Side-chain replacements in a minibinder against a DUF1573 domain

The site on the DUF1573 domain-containing protein from Bacteroidota posed a problem of mixed chemistry. Its strands and adjoining loops presented nonpolar side chains among charged residues and exposed backbone groups, so a binder had to cover the former without leaving the latter short of partners.

The target sequence was: MKKVIFIFAIIVSIAACKNEDKKTTSGSTTELTAEEKERSKTDSSNFTSIQWLDSTFLDLGKVKKGETVEVSFRFKNTGNKQLVIADVSAGCGCTIPEKPQQPFAPGEEGVIKAKFESKNQNVGPHQKPVYVTANTNTPNPILLNFKVEITE

The starting 65-residue minibinder was: PDDFFQQDDPDNFEQDQDDFFQRNGGKFSQEEQREQQEKFQRKFQRWYRRKYPKKYRAFMRYFSQ

Computed backbone of the complex, before any changes:
Amino acid sequence: MKKVIFIFAIIVSIAACKNEDKKTTSGSTTELTAEEKERSKTDSSNFTSIQWLDSTFLDLGKVKKGETVEVSFRFKNTGNKQLVIADVSAGCGCTIPEKPQQPFAPGEEGVIKAKFESKNQNVGPHQKPVYVTANTNTPNPILLNFKVEITE
Amino acid sequence: PDDFFQQDDPDNFEQDQDDFFQRNGGKFSQEEQREQQEKFQRKFQRWYRRKYPKKYRAFMRYFSQ
Repeated sequence: MKKVIFIFAIIVSIAACKNEDKKTTSGSTTELTAEEKERSKTDSSNFTSIQWLDSTFLDLGKVKKGETVEVSFRFKNTGNKQLVIADVSAGCGCTIPEKPQQPFAPGEEGVIKAKFESKNQNVGPHQKPVYVTANTNTPNPILLNFKVEITE
Repeated sequence: PDDFFQQDDPDNFEQDQDDFFQRNGGKFSQEEQREQQEKFQRKFQRWYRRKYPKKYRAFMRYFSQ
């Protein structure tokens, strides 16, 4: 059982020796301190940080009905681990995302691209989401939005 | 105007977001647009975790290993 060997060895070693001399967990498993919650979260040694270089909300302006346009959400890995984009999805077939296949080293920049097909959308203003999951400390999934005004 | 962000979770988040934007998007100031994006993010994350709890746990497990 992976959680028994891995978790118990680490927790017992740290909790038994260090917690009685420093900040002690109360011994209650139902009332975790903020520090324990952060420690459990940071025990995921694979997490890094992402910065969206333009915005998580983009305005594509006017698009004639029937046109296909590309939206680009630029980002940078601002943490100290490789950034992996695990999934990029959308809520409808009108938005076709492209998932980056490679990981991104610390400091490296990338882009989340999606194609928006306007042919089956009503004329007028629209806001469409792109959903991103990645190994970041920010809550996931990450919601990206773009707006577009579809014209005749 | 605030009922979208306080109402019951929708079956389809994208459609409800788009419908809300179509009714209200022309009324947003720059500041209101920034506020709206933050509210969409919070509502989306609550909705996703409630709607797809197995997907959310699988995602968290993938990054926690």

All structures and outcomes here were computational predictions, untested by experiment. The binder met the target through its second, third and fourth helices. Each variant was made from, and compared with, the best design so far, called the incumbent.

When binder Glu14 to Asp and Phe44 to Met were applied, predicted binding rose sharply, and the variant became the incumbent. In helix 2, the shorter Asp14 kept the salt bridge to target Lys128 and the hydrogen bond to the Cys92 backbone, but lost that to Gly91. In helix 3, flexible Met44 lay against target Tyr131, Pro141 and Leu143, as the ring had. Binder Phe13 gained contact with target Pro129 and Tyr131, and binder Gln17 a hydrogen bond to target Gln127. This suggested a closer fit, although neither replacement could be credited alone.

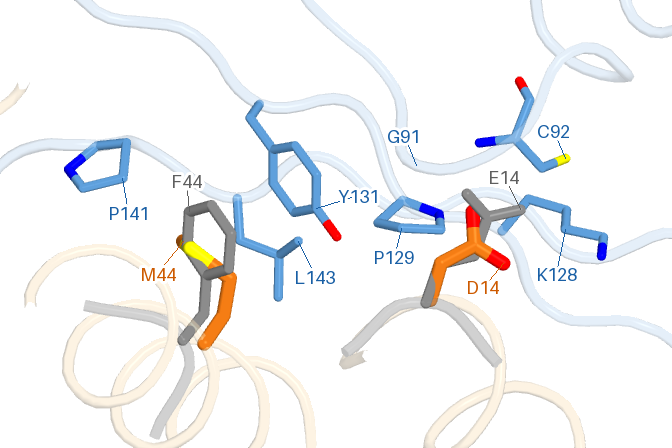
Glu14 to Asp and Phe44 to Met near target Cys92, Lys128, Tyr131 and Leu143, with old side chains gray, new ones orange and target residues blue. The close-ups each come from a single predicted structure, whose polar contacts are dashed; only those that persist from model to model count as bonds in the text.

After Phe13 to Trp, Asp18 to Asn and Tyr62 to Phe, predicted affinity stood far below the incumbent's, and the binder could not be placed reliably. Asp18 had formed a salt bridge with target Lys128 and hydrogen bonds to His126 and the Gln127 backbone. Losing its charge, or enlarging the ring at 13, seemed a likelier cause than altering Tyr62, which had no stable contact.

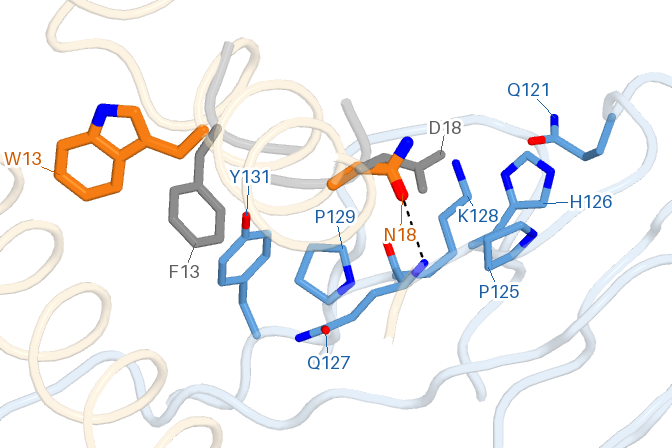
Asp18 to Asn and Phe13 to Trp, with target His126, Gln127, Lys128, Pro129 and Tyr131.

Phe21 to Asp with Gln22 to Leu was predicted to be highly detrimental, leaving the binding mode uncertain. In helix 2, Phe21 had covered target Pro125, His126, Gln127 and Lys147, while binder Gln22 hydrogen-bonded to His126. Aspartate probably could not supply the ring's broad surface, and a leucine side chain could not make that bond.

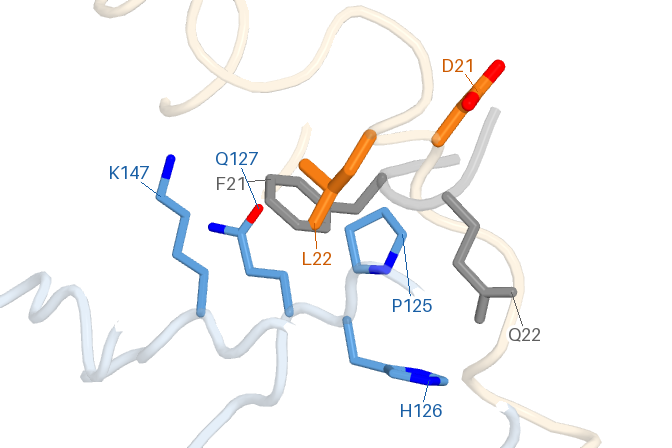
Phe21 to Asp and Gln22 to Leu, with target Pro125, His126, Gln127 and Lys147.

With Phe59 to Asp in helix 4, computed binding went up, and the replacement was carried forward. The ring had touched target Ala86 and Thr133, whereas aspartate touched only Thr133. Binder Gln45 and Met60 gained contacts with target Pro139 and Asn140, respectively, so the smaller, polar residue may have let the helices settle against that loop.

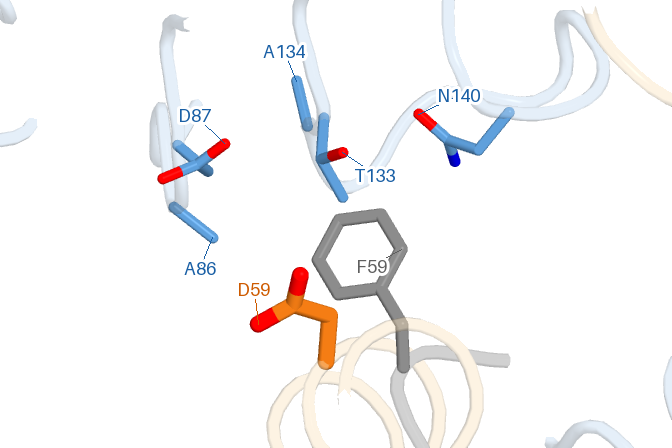
Phe59 to Asp, with target Ala86, Thr133 and Asn140.

Modelled affinity after Gln45 to Glu and Arg57 to Phe was far lower than the incumbent's, with no dependable bound structure. Binder Gln45 had hydrogen-bonded to the backbone of target Pro139 and Pro141. Glutamate's inability to donate to backbone carbonyls offered an explanation, although Arg57, which lacked a stable contact, might have mattered indirectly.

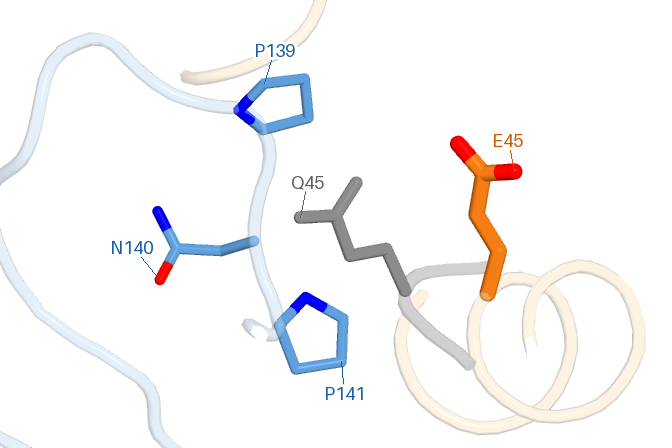
Gln45 to Glu, with target Pro139, Asn140 and Pro141.

Phe13 to Trp, Phe21 to Thr and Lys55 to Arg were together expected to harm binding severely. No clear placement emerged. Arginine could in principle have preserved the salt bridge from binder Lys55 to target Asp87, so suspicion fell on the aromatic contacts of helix 2, where one ring was enlarged and the other removed.

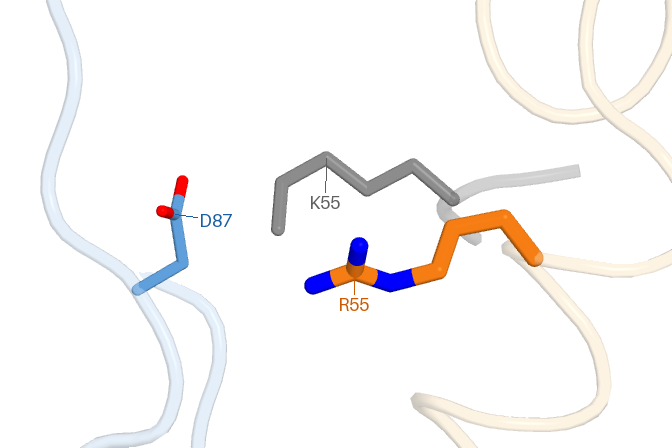
Lys55 to Arg beside target Asp87, with the variant overlaid on the incumbent's pose.

When Phe40 to Met was applied alone, predicted binding fell steeply and the binder's position became uncertain. Phe40, in helix 3, had only grazed target Gln127, Leu143 and Asn145, so its contacts did not explain the size of the loss. The rigid ring may have supported the binder's own helical packing.

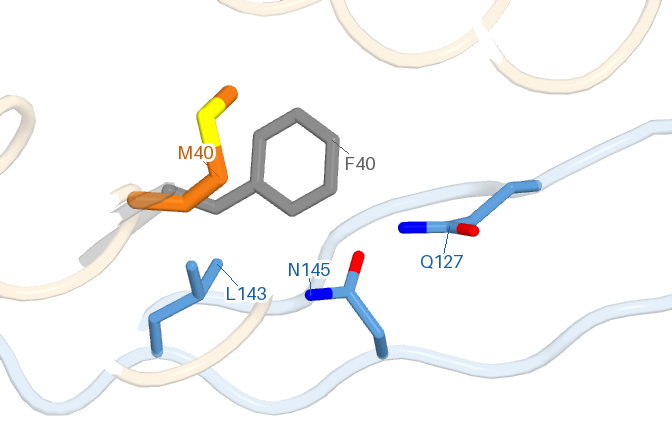
Phe40 to Met, with target Gln127, Leu143 and Asn145.

After Asp14 to Asn and Gln41 to Arg, computed affinity lay far below the incumbent's. Neutral Asn14 lost the salt bridge to target Lys128 and hydrogen-bonded to Tyr131 and the Gly91 backbone instead of Cys92. Binder Arg41 reached the backbone of target Asn140, where glutamine had bonded to that of Leu143. The binder shifted, and its Phe13 lost contact with the target. Either change in charge could have contributed.

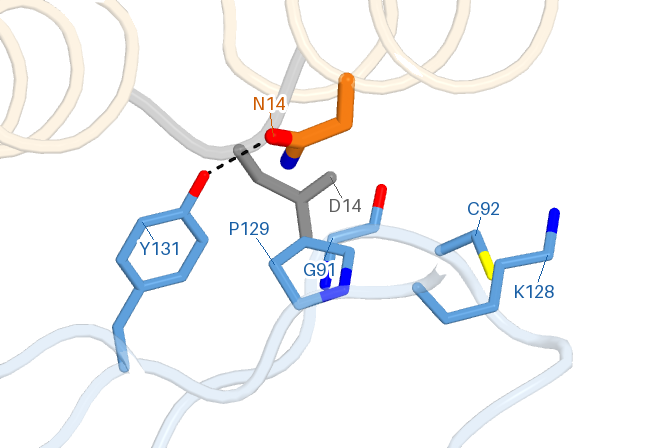
Asp14 to Asn, with target Gly91, Cys92, Lys128 and Tyr131.

Lys27 to Gly, Lys55 to Gln and Asp59 to Phe were predicted to be strongly detrimental and gave no reliable complex. The variant removed the charge paired with target Asp87 and reversed the earlier favorable replacement beside Thr133. Binder Lys27 had no lasting contact, though glycine might have loosened its loop.

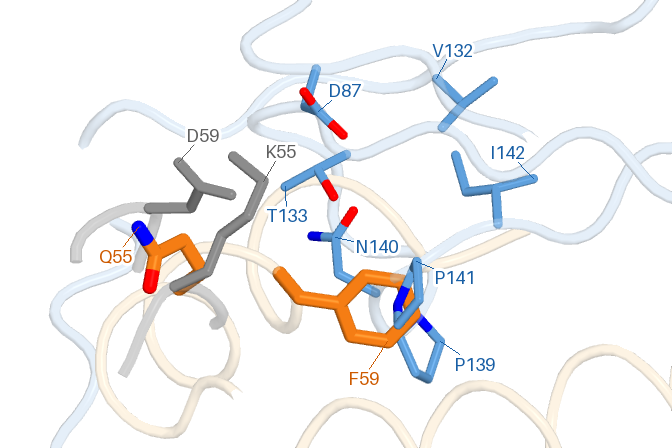
Asp59 to Phe and Lys55 to Gln, overlaid on the incumbent's pose, with target Asp87, Thr133 and Asn140.

With Asn12 to Tyr, Lys55 to Gln and Gln65 to Ala, modelled binding dropped greatly, and the arrangement was unresolved. Binder Asn12 had only brushed target Gly91, and binder Gln65 had bonded to target Asn46 through its backbone, which alanine retained. Loss of the salt bridge to target Asp87 was again plausible, as was crowding by tyrosine.

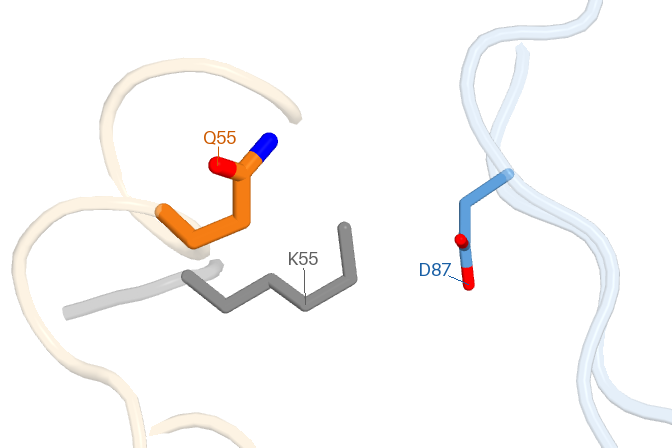
Lys55 to Gln beside target Asp87, overlaid on the incumbent's pose.

Expected affinity after Phe40 to Thr and Gln45 to Ile stood far below that of the incumbent, without a trustworthy placement. The ring at 40 was again absent, and isoleucine could not reproduce glutamine's hydrogen bonds to target Pro139 and Pro141. Both new residues were also beta-branched, which may have destabilized helix 3.

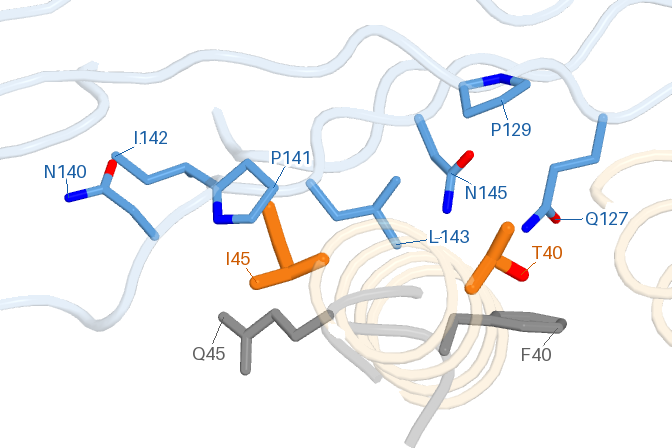
Gln45 to Ile and Phe40 to Thr, overlaid on the incumbent's pose, with target Gln127, Asn140, Pro141 and Leu143.

Asp14 to Gln, Trp47 to Val and Asp59 to His were computed to be very damaging, leaving the interface undefined. The replacements removed a charge facing target Lys128, shrank a side chain resting on Tyr131 and returned a ring beside Thr133. Their effects could not be separated.

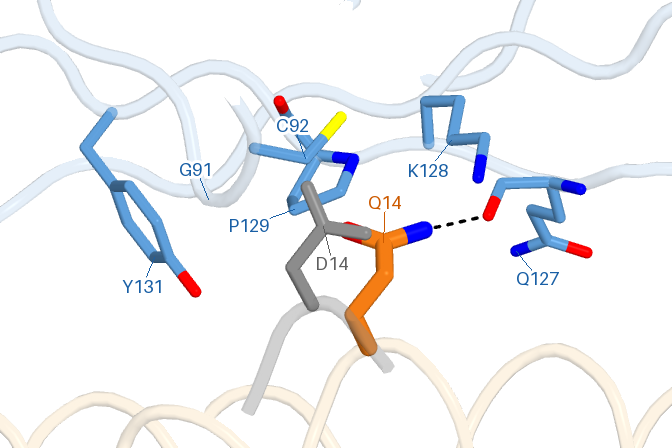
Asp14 to Gln, with target Gly91, Cys92, Lys128 and Tyr131.

When Ser64 to Ala was applied, predicted binding stayed about flat, and the incumbent was retained. At the end of helix 4, serine had only skimmed target Thr42, Asp43 and Asn46, and alanine still skimmed Asn46. The hydroxyl apparently contributed little.

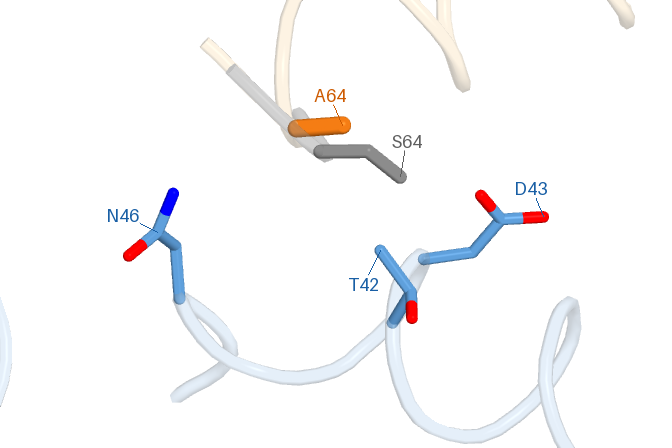
Ser64 to Ala, with target Thr42, Asp43 and Asn46.

After Met44 to Phe, Lys55 to Glu and Ala58 to Lys, modelled affinity fell far short of the incumbent's, and no credible pose remained. Glu55 probably repelled target Asp87, while binder Phe44 restored a rigid ring where methionine had fitted against target Tyr131, Pro141 and Leu143. Binder Ala58 had made no consistent contact.

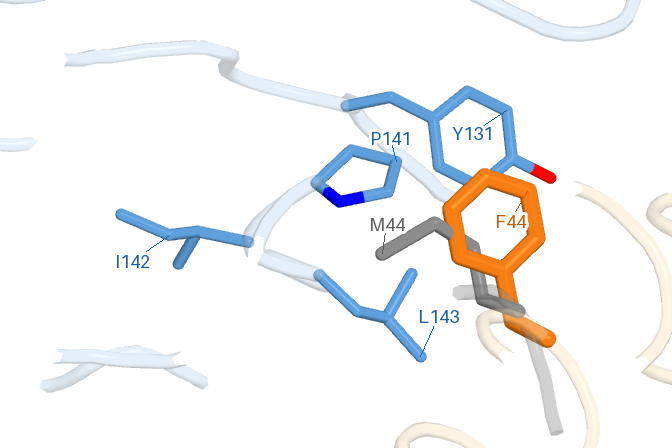
Met44 to Phe, with target Tyr131, Pro141 and Leu143.

Phe13 to Trp alone was predicted to be severely detrimental, with the binder's orientation uncertain. Phenylalanine had nestled against target Pro129, Tyr131 and Leu143, where the larger indole presumably did not fit. This replacement could by itself have accounted for the losses in both earlier variants containing it.

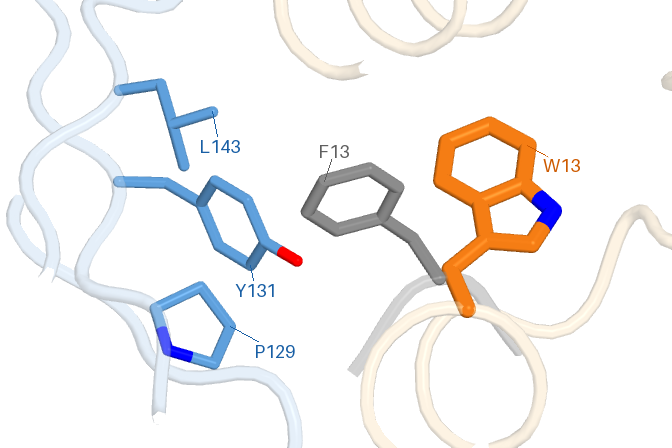
Phe13 to Trp, with target Pro129, Tyr131 and Leu143.

With Asp18 to Ile, Gln22 to Met and Tyr48 to Ile, computed binding went down sharply, and the complex was poorly defined. Nonpolar residues at 18 and 22 could not maintain the polar network with target His126, Gln127 and Lys128. The binder also gave up the ring that had rested on target Pro141, which may have added to the loss.

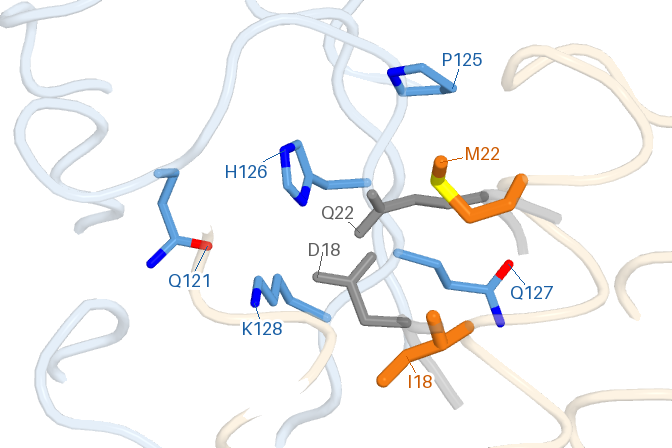
Asp18 to Ile and Gln22 to Met, overlaid on the incumbent's pose, with target His126, Gln127 and Lys128.

Predicted affinity after Pro1 to Ser, Lys39 to Arg and Ser64 to Ala stood above the incumbent's, and all three were kept. The contacts did not explain the gain: positions 1 and 39 had no stable target partner before or after, and Ala64 only grazed target Asn46. Since Ala64 alone had been neutral, an indirect effect involving one or both of the others seemed likely.

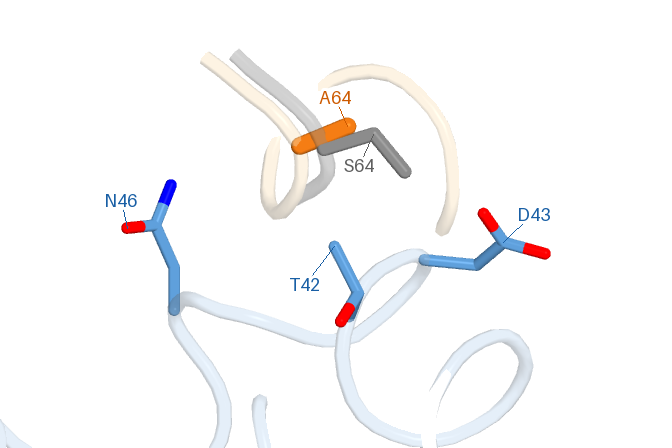
Ser64 to Ala in the combined variant, with target Thr42, Asp43 and Asn46.

Asp19 to Asn was predicted to be roughly neutral and was not adopted. Neither residue at this helix 2 position engaged the target consistently, which probably made the charge dispensable.

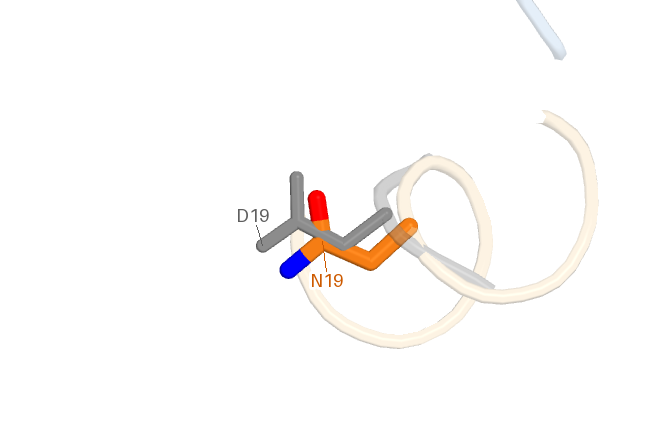
Asp19 to Asn, with no target residue near enough to be drawn.

The best design combined Pro1 to Ser, Glu14 to Asp, Lys39 to Arg, Phe44 to Met, Phe59 to Asp and Ser64 to Ala. It had a confidently modelled interface and was predicted to bind far better than the starting design.

Its sequence was: SDDFFQQDDPDNFDQDQDDFFQRNGGKFSQEEQREQQERFQRKMQRWYRRKYPKKYRADMRYFAQ

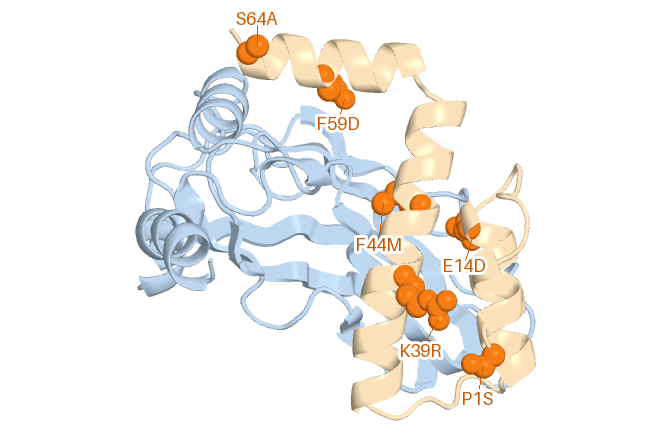
The final complex, with the target pale blue, the binder pale orange and side chains that differ from the start as orange spheres.

Overall, the predictions favored closely sized nonpolar side chains surrounded by matched polar ones. Binder Phe13 and Met44 covered the patch around target Tyr131 and Leu143, with binder Phe21 and the unvaried Phe63 providing further aromatic contact and Phe40 apparently lending support. The favored designs had aspartates at 14 and 18 facing target Lys128, lysine at 55 facing target Asp87, glutamines at 41 and 45 bonding to the target backbone, and a small polar aspartate at 59. Several of these preferences rested only on combined replacements. The clearest changes to avoid were tryptophan at 13 and methionine at 40, and the predictions also disfavored every variant that removed a salt-bridging charge or replaced either of those glutamines.